The binder covers a surface of the Act minimal PKS acyl carrier protein, from Actinomycetes, where the two ends of the chain lie alongside parts of its helices. That binder is an antibody Fv, with one heavy-chain and one light-chain variable domain. Every structure and binding outcome here comes from computation, with nothing measured.

Target: MITLTITDFGRIVESCVGTGNVAALDTAALDTEFADLGIDSLAVYEIVTRLQDELGVRISDDEIERLTTPRALIAFVNEGLAADV

Starting design: VH: QVQLQESGPGLVEPSGTLSLTCAVSGGSIESGDVFTWVRQTPGTGLEWIGEILSDGKTAYNPSLKSRVTISVDKSKNQFSLKLSSVIAADTAAYYCARAYQLDPEELYWGQGTLVTVSS VL: DIQMTQSPSSLSASVGDRVSITCRASQNIPGFLNWYQQKPGKAPKLLINAASSLLSGVPSRVSGSGSGTDFTLTISSLQSEDFATYYCQQYKRNPLTFGQGTKVEIK

Co-folded model of the target and the binder:
């Protein structure tokens, strides 16, 4: 199955918040909460909207509130992509 | 560090079953790993066969779905490919690969193994 | 299925040449595109992930660009180790699909 990587996620984040407005997202950032990365709740909703648009996945409001790190959000997306067989 | 090696019979009779194992060394099978089979012929190029996650969830190429099974054995640090009812067009180099979902730098390929379908 | 079409199928070039390989997807794949290099008898090697992101150890003369349906791999000054076959591969949607390949040969 297709996998969303931290590099893919970083590309999408940049498109939502602009180049240079948050630290570069690499594997070290995977377990840092979005707020500590400078990504507020509005930005998270915009990022999720872009993920849904680009990947055709669905992420509920409840899930958005629980998925507070890049790892958690990416893993949730990748699980959804794997289930679409 | 991490190394993958395909093994299995190099010759399979028509209508038989192609069976390959990919042994993973230098690291264990972990959550977030994606295990993939790809094949290649001079005529058709590279073709994704399918994948399996460490929890056993699979996705297969629809063109092969009725004939393909991919499985993982965490205790042996191995994953496998079975392709049933083989025909001459299934003659190819078969590659296994291991990817980590979150980091594209963590992508490892086997050396590949040629499987010939011939009587 | 998303079909990936590479152009050209082969090219002849000399060391120092600038070469470009194009890849077109039959459907929109935003930036979900990989580029691989393959030498005879070897497995493919991932060069570029997410259309433009170089993997570690890939020389800076290699670059990727494009989004949506049209993508380009460029080698700005070809070196002897760059003679190989190059493949694009989409990962937007299953089944994962590859371009047919572009063989870069010494002139």
């Amino acid at each position: 199955m297709i996998t969303l990587t931290i590099t893919d996620f970083g590309r999408i984040v940049e498109s939502c918040v602009g180049t240079g407005n948050v630290a570069a997202l690499d594997t070290a950032a995977l377990d840092t909460e979005f707020a500590d990365l400078g990504i507020d709740s509005l930005a998270v909703y915009e990022i999720v909207t872009r993920l849904q648009d680009e990947l055709g996945v669905r992420i509920s409001d409840d899930e958005i509130e629980r998925l507070t790190t890049p790892r958690a959000l990416i893993a949730f997306v990748n699980e959804g992509l794997a289930a679409d067989v | 560090q991490v190394q993958l090696q395909e093994s299995g019979p190099g010759l399979v009779e028509p209508s038989g079953t192609l069976s390959l194992t990919c042994a993973v060394s230098g690291g264990s099978i972990e959550s977030g790993d994606v295990f993939t089979w790809v094949r290649q012929t001079p005529g058709t190029g590279l073709e994704w066969i399918g994948e399996i996650l460490s929890d056993g969830k699979t996705a297969y190429n629809p063109s092969l779905k009725s004939r393909v099974t991919i499985s993982v054995d965490k205790s042996k640090n191995q994953f496998s490919l079975k392709l049933s009812s083989v025909i001459a067009a299934d003659t190819a180099a078969y590659y296994c690969a291991r990817a980590y979902q979150l980091d594209p730098e963590e992508l490892y390929w086997g050396q590949g193994t040629l499987v010939t379908v011939s009587s | 299925d998303i079909q990936m079409t590479q152009s050209p199928s082969s090219l002849s070039a000399s060391v120092g040449d600038r070469v470009s390989i194009t890849c077109r997807a039959s459907q929109n794949i935003p930036g979900f595109l990989n580029w691989y290099q393959q030498k005879p008898g070897k497995a493919p090697k991932l060069l570029i992930n997410a259309a433009s992101s170089l993997l570690s150890g890939v020389p800076s003369r290699v670059s990727g660009s494009g989004s949506g349906t049209d993508f380009t791999l460029t080698i700005s000054s070809l070196q002897s180790e760059d003679f190989a076959t190059y493949y694009c591969q989409q990962y937007k949607r299953n089944p994962l699909t590859f371009g047919q390949g572009t063989k870069v040969e010494i002139k």

Residues are numbered sequentially along each chain, without an antibody numbering scheme. Each step edits the working design, meaning the best so far.

## Step 1: CDR-L1 and CDR-L3

Does light-chain P30T/N94R leave binding better or worse than in the starting design? Neither; predicted binding is about equal.

Light-chain Pro30 rests against target Glu54, which threonine only grazes. At position 94, asparagine's contact with target Met1 gives way to an arginine that hydrogen-bonds to target Thr3 and lies against Val85. Gains and losses may cancel, though neither edit is tested alone. The starting design stays.

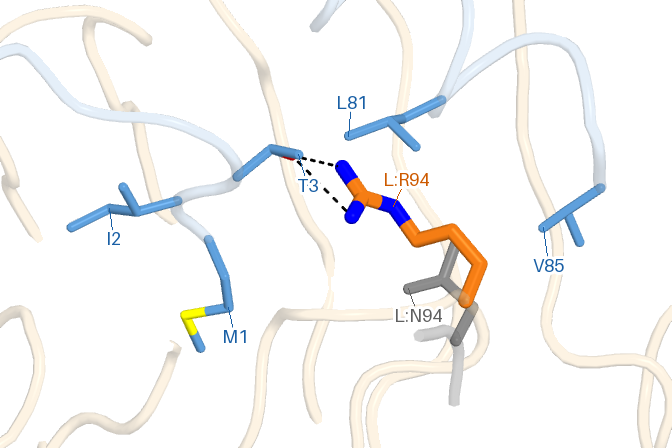
Light-chain N94R near target Met1, Thr3 and Val85, with the old side chain in gray, the new one in orange and target residues in blue. The close-ups each come from a single predicted structure, whose polar contacts are dashed; the text counts only contacts that most of the models share.

## Step 2: CDR-H2 and CDR-H3

What is the effect of heavy-chain L53R/L102R? It is unfavourable: binding is predicted to suffer.

Heavy-chain Leu53 has no stable contact, but Leu102 sits against target Leu30, Arg71 and Ile74 while its backbone hydrogen-bonds to that of Ile6. The variant cannot be placed reliably on the target. A positive charge plausibly suits this partly hydrophobic site beside an arginine poorly, but either edit could be responsible. Both are dropped.

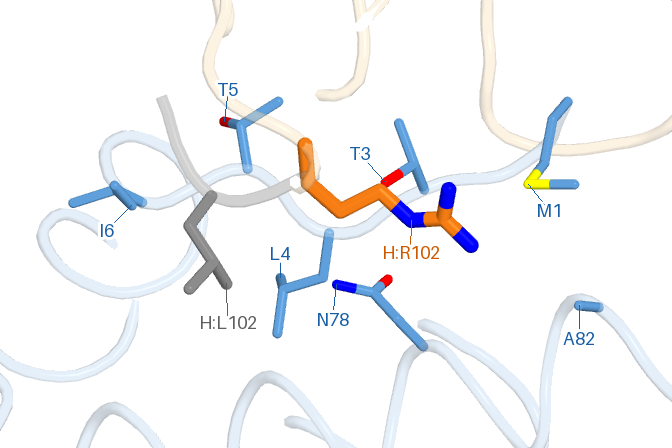
Heavy-chain L102R, with target Leu4, Thr5, Ile6 and Asn78.

## Step 3: CDR-L1

Is light-chain P30K worth making? Probably not; binding is predicted to fall.

Swapping the proline against target Glu54 for lysine might seem to offer a salt bridge, yet no dependable binding arrangement emerges. Target Arg11 is also nearby and may repel the added charge. Proline stays.

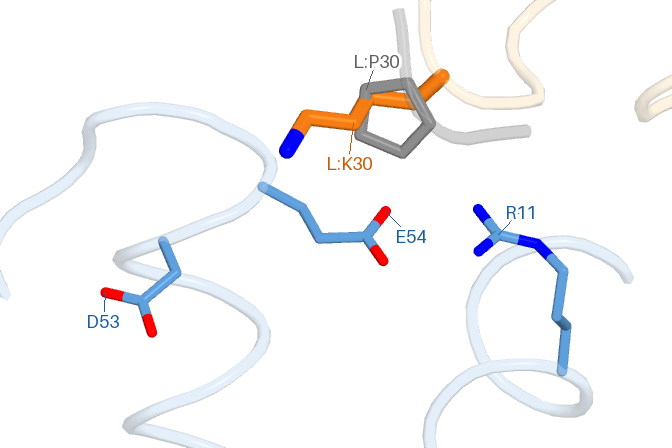
Light-chain P30K, with target Arg11, Asp53 and Glu54.

## Step 4: CDR-L3

Does light-chain Y91S make binding tighter, looser or the same? About the same, by prediction.

Light-chain Tyr91 lies against target Asp8 and hydrogen-bonds to it, whereas the small serine merely brushes target Ile2. Elsewhere, light-chain Ala50 meets Asp8, and heavy-chain Thr36 and Pro62 reach target Met1 and Val85. These contacts may offset the losses, so the tyrosine looks dispensable in this setting. The edit is not kept.

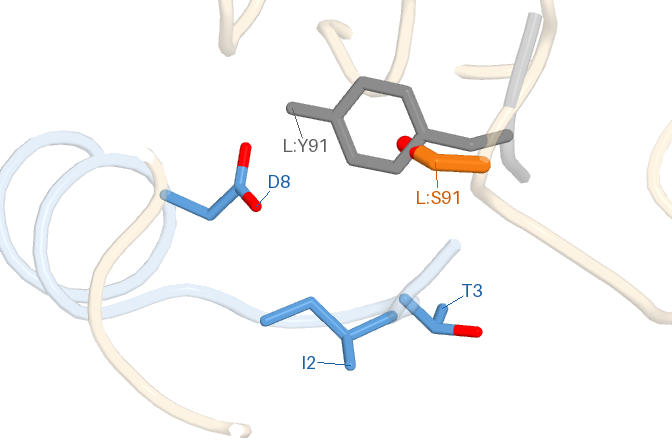
Light-chain Y91S, with target Ile2, Thr3 and Asp8.

## Step 5: CDR-L1

Does the light-chain G31L variant outperform the working design? No, it is predicted to underperform.

Light-chain Gly31 only skims target Asp8 and Arg11, and with leucine the complex becomes uncertain. A bulky hydrophobic group may crowd these charged residues, or the loop may need glycine's backbone freedom. Glycine is retained.

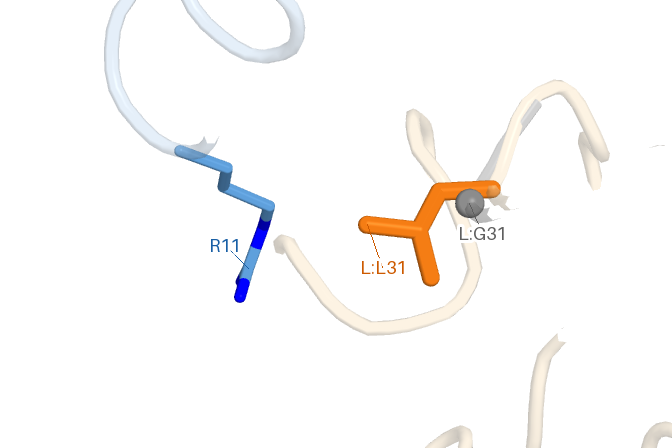
Light-chain G31L, with target Arg11.

## Step 6: CDR-L1

How does light-chain P30Y affect binding strength? Predicted strength increases.

Tyrosine rests against target Glu54, as proline did. Light-chain Ala50 gains contact with target Asp8, while heavy-chain Glu51 stops pressing against target Met1. The broad, uncharged ring may cover the glutamate's carbon chain more fully, although the contacts alone do not establish why it helps. P30Y enters the working design.

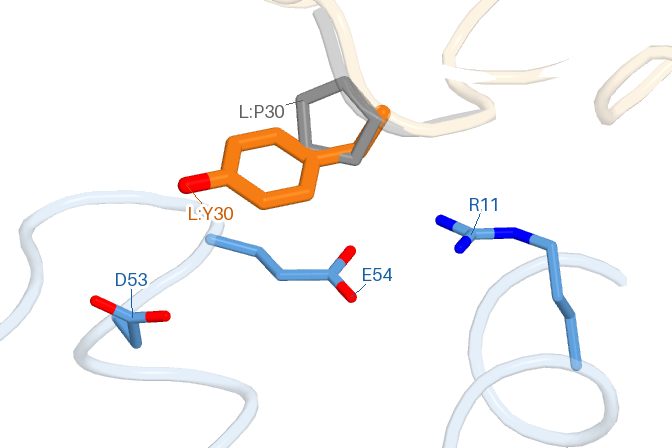
Light-chain P30Y, with target Arg11, Asp53 and Glu54.

## Step 7: CDR-L1

Is binding better or worse with light-chain Y30R? Far worse, according to the prediction.

The ring against target Glu54 is removed, and the arginine variant finds no convincing fit. Together with the lysine result, this suggests that a long, positively charged side chain is unsuitable here despite the acidic neighbour. Light-chain Tyr30 stays.

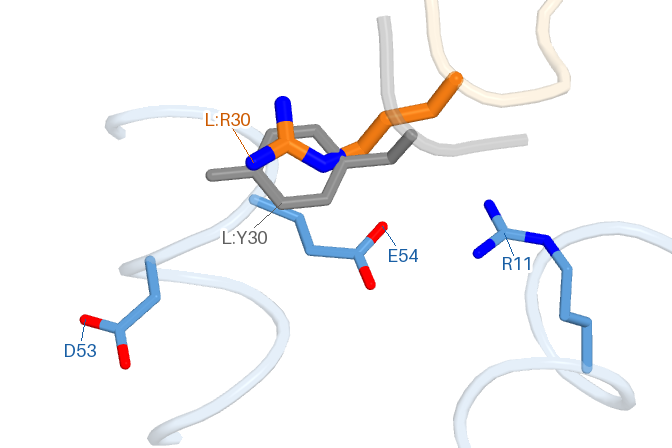
Light-chain Y30R, with target Arg11, Asp53 and Glu54.

## Step 8: CDR-L1

How would you characterise light-chain Y30G? As strongly unfavourable: predicted binding suffers greatly.

Glycine has no side chain to lay against target Glu54, and the binder's placement is again unreliable. Avoiding positive charge is apparently not enough; the position seems to need some bulk, and glycine may also loosen the loop. The edit is discarded.

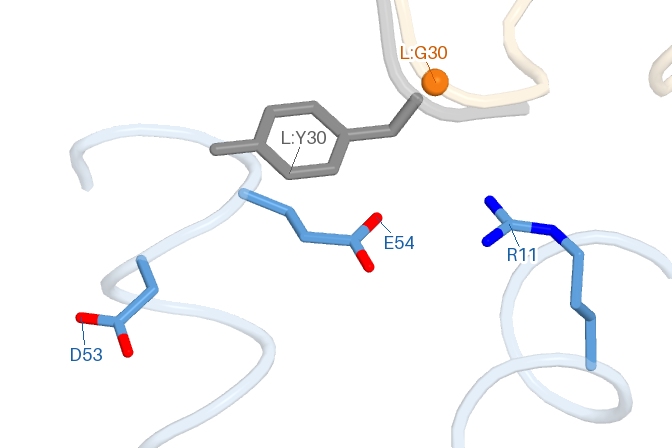
Light-chain Y30G, with target Arg11, Asp53 and Glu54.

## Step 9: CDR-H1

Would heavy-chain T36V be worthwhile? Not for binding; little change is expected.

Heavy-chain Thr36 makes only glancing contact with target Met1. Valine, similar in shape but lacking the hydroxyl, makes no lasting contact. At this stage the position seems to contribute little, and threonine remains.

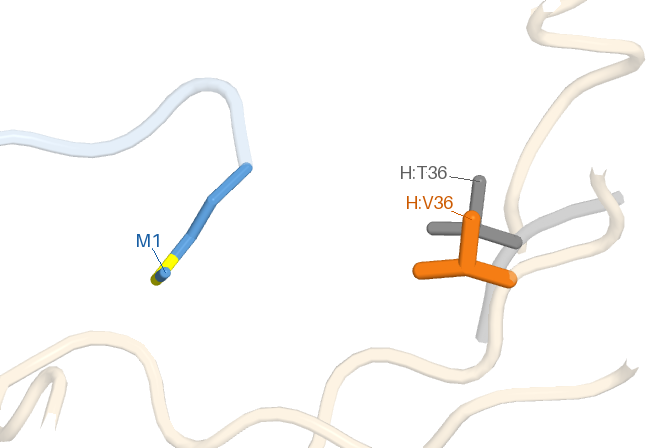
Heavy-chain T36V, with target Met1.

## Step 10: CDR-H2 and CDR-L1

What is the verdict on heavy-chain D55S with light-chain F32Y: tighter, looser or the same? Much tighter, as modelled.

Heavy-chain Asp55 has no stable partner, whereas serine hydrogen-bonds to target Glu79, which aspartate's negative charge would tend to repel. Neighbouring heavy-chain Leu53 now meets Glu79 too.

Light-chain Phe32 sits against target Leu4, Asp8 and Leu55. Tyrosine keeps Asp8 and Leu55, trades Leu4 for Glu54, and hydrogen-bonds to target Arg11 and Glu54. Its hydroxyl can both donate and accept hydrogen bonds, which suits these oppositely charged neighbours.

Elsewhere, heavy-chain Thr36 and Glu51 hydrogen-bond to the backbone of target Met1, while light-chain Lys92 loses its bond to the backbone of target Glu54. The gain cannot be divided between the edits, and both are carried forward.

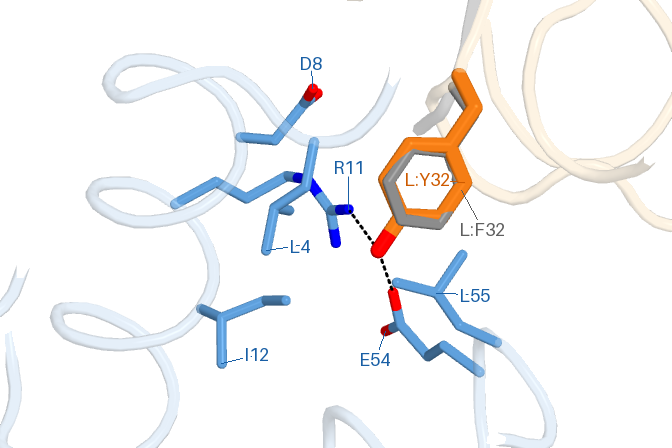
Light-chain F32Y, with target Leu4, Asp8, Arg11, Glu54 and Leu55.

## Step 11: CDR-L1

Does light-chain Y30G/Y32F bind better than the working design? No, it is predicted to fall far short.

Glycine gives up the contact with target Glu54. Phenylalanine returns to target Leu4, Asp8 and Leu55, without the hydrogen bonds to Arg11 and Glu54. Since Y30G was already very damaging alone, this step cannot show what the hydroxyl at position 32 is worth. Both tyrosines stay.

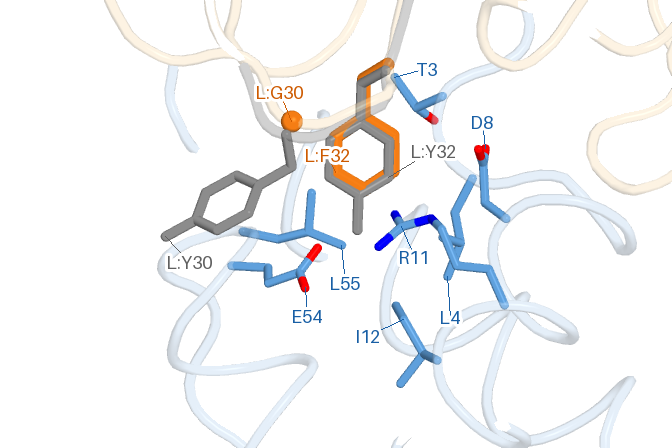
Light-chain Y30G/Y32F, with target Asp8, Arg11, Glu54 and Leu55.

## Step 12: CDR-L3

What impact does light-chain K92L have on binding strength? The computed strength decreases.

Lysine and leucine alike make only faint contact with target Glu54 and Leu55. Farther away, heavy-chain Lys57 gains a salt bridge to target Glu79 but leaves Ala82, and heavy-chain Pro62 leaves target Val85. The local contacts do not explain the decline, though a lost long-range attraction to Glu54 is possible. Light-chain Lys92 is kept.

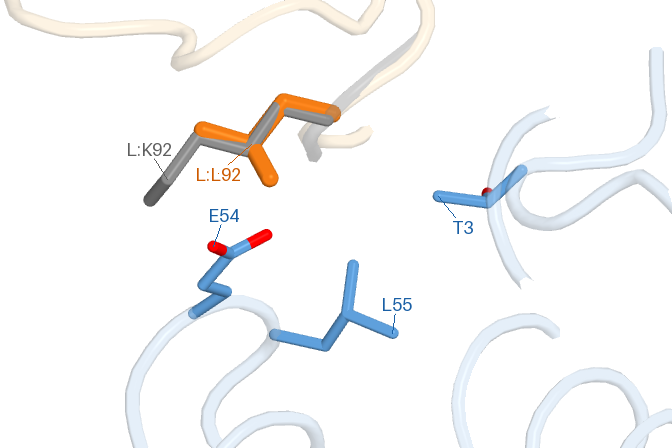
Light-chain K92L, with target Thr3, Glu54 and Leu55.

## Step 13: CDR-L3

Does light-chain L96A leave binding better or worse? Neither; the prediction is about level.

Light-chain Leu96 now lies against target Met1, which the shorter alanine hardly reaches. Other binder residues also surround that methionine, which may make the loss tolerable. With no advantage to the edit, leucine stays.

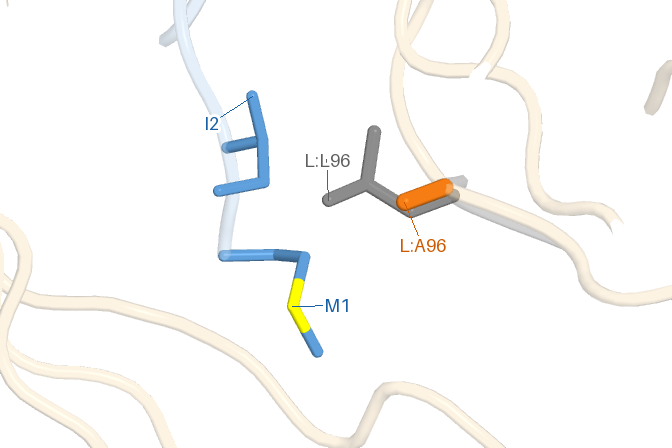
Light-chain L96A, with target Met1 and Ile2.

## Step 14: CDR-H3 and CDR-L1

What is the effect of heavy-chain Q101D with light-chain Y30I? It is neutral: predicted binding is essentially unaltered.

Heavy-chain Gln101 has no consistent contact, while aspartate forms a salt bridge with target Arg71. Isoleucine rests against target Glu54, as tyrosine does. Another bulky, uncharged side chain may therefore serve at light-chain position 30, or the salt bridge may mask a loss there. Neither edit is adopted.

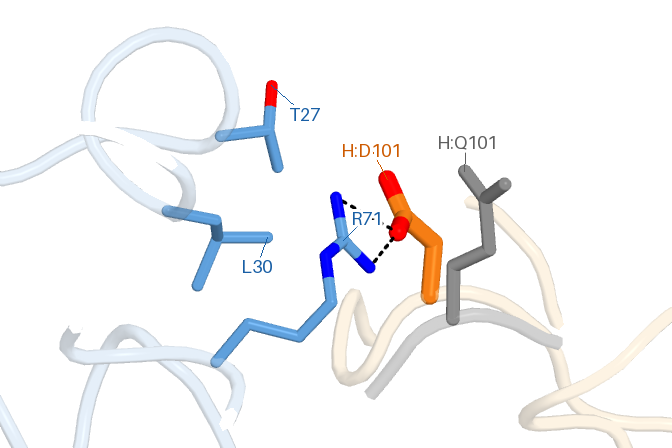
Heavy-chain Q101D, with target Thr27, Leu30 and Arg71.

## Step 15: CDR-L2 and CDR-L3

Is light-chain S53L/Y91I worth adopting? Probably not; a large fall in binding is predicted.

Leucine at light-chain position 53 makes fuller contact with target Thr7 than serine does. Light-chain Tyr91 lies against target Thr3 and Asp8 and hydrogen-bonds to Asp8, whereas isoleucine only brushes Met1, Ile2 and Asp8. Losing that bond is a tempting explanation, but serine was tolerated here in the starting design. The cause could be isoleucine's branched, nonpolar shape, a greater reliance on tyrosine in this design, or S53L. Both edits are dropped.

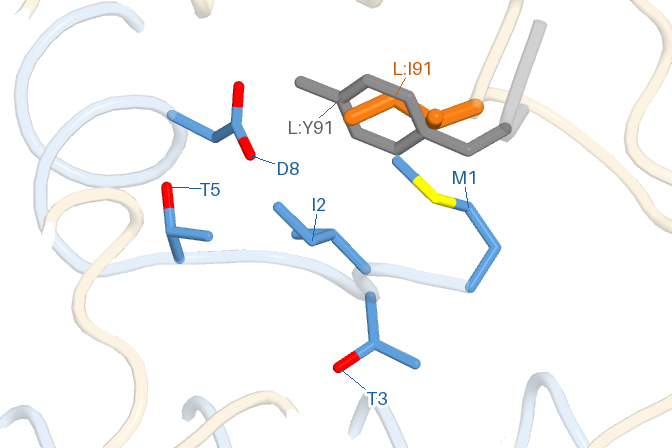
Light-chain Y91I, with target Met1, Ile2, Thr3 and Asp8.

## Step 16: CDR-L1

Is binding tighter, looser or the same with light-chain Y32A? Far looser, the prediction says.

Alanine removes both the ring against target Asp8, Glu54 and Leu55 and the hydroxyl that reaches Arg11 and Glu54. No trustworthy complex results. Since phenylalanine also supports a defined interface, the ring itself probably matters. Light-chain Tyr32 stays.

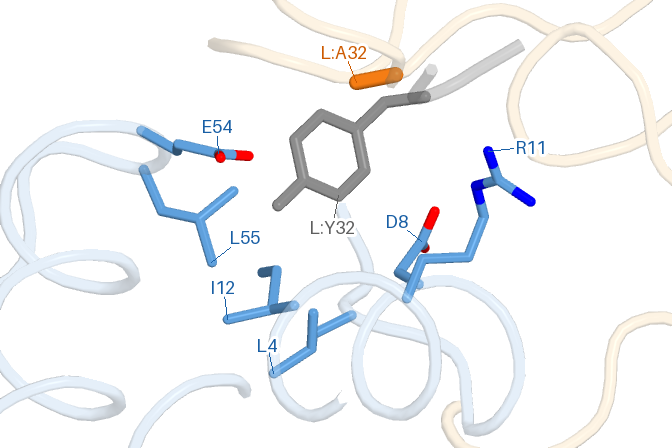
Light-chain Y32A, with target Asp8, Arg11, Glu54 and Leu55.

## The resulting design

The best design is the one from step 10, carrying heavy-chain D55S and light-chain P30Y/F32Y. It is predicted to bind far better than the start, with a confidently modelled interface.

Final design: VH: QVQLQESGPGLVEPSGTLSLTCAVSGGSIESGDVFTWVRQTPGTGLEWIGEILSSGKTAYNPSLKSRVTISVDKSKNQFSLKLSSVIAADTAAYYCARAYQLDPEELYWGQGTLVTVSS VL: DIQMTQSPSSLSASVGDRVSITCRASQNIYGYLNWYQQKPGKAPKLLINAASSLLSGVPSRVSGSGSGTDFTLTISSLQSEDFATYYCQQYKRNPLTFGQGTKVEIK

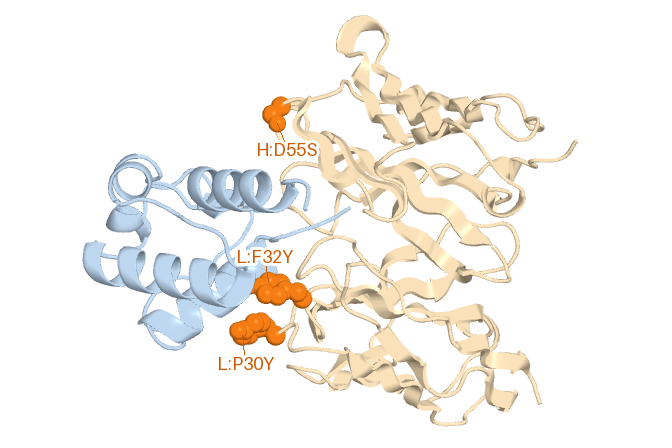
The whole final complex, with the target in pale blue, the binder in pale orange and side chains that differ from the start as orange spheres.

## What this target wants

The predictions favor CDR-L1 side chains that cover the target's Asp8, Arg11, Glu54 and Leu55 patch. Light-chain position 32 wants an aromatic ring, with tyrosine adding hydrogen bonds. Position 30 wants uncharged bulk, with tyrosine the best supported and isoleucine a possibility. Glycine is preferred to leucine at 31, and lysine to leucine at 92.

On the heavy chain, the favored design has a small, neutral hydrogen-bonding residue, Ser55, facing target Glu79, and a hydrophobic Leu102 against target Ile74. Light-chain Tyr91 engages target Asp8. The evidence for these choices is less direct, because the telling edits came in pairs. Around target Met1, trimming light-chain Leu96 makes little predicted difference.

The predictions argue against lysine, arginine or glycine at light-chain position 30, alanine at 32, and the pairs heavy-chain L53R/L102R and light-chain S53L/Y91I. They also caution against choosing a charge from a single target neighbour, since on this surface acidic and basic residues sit close together.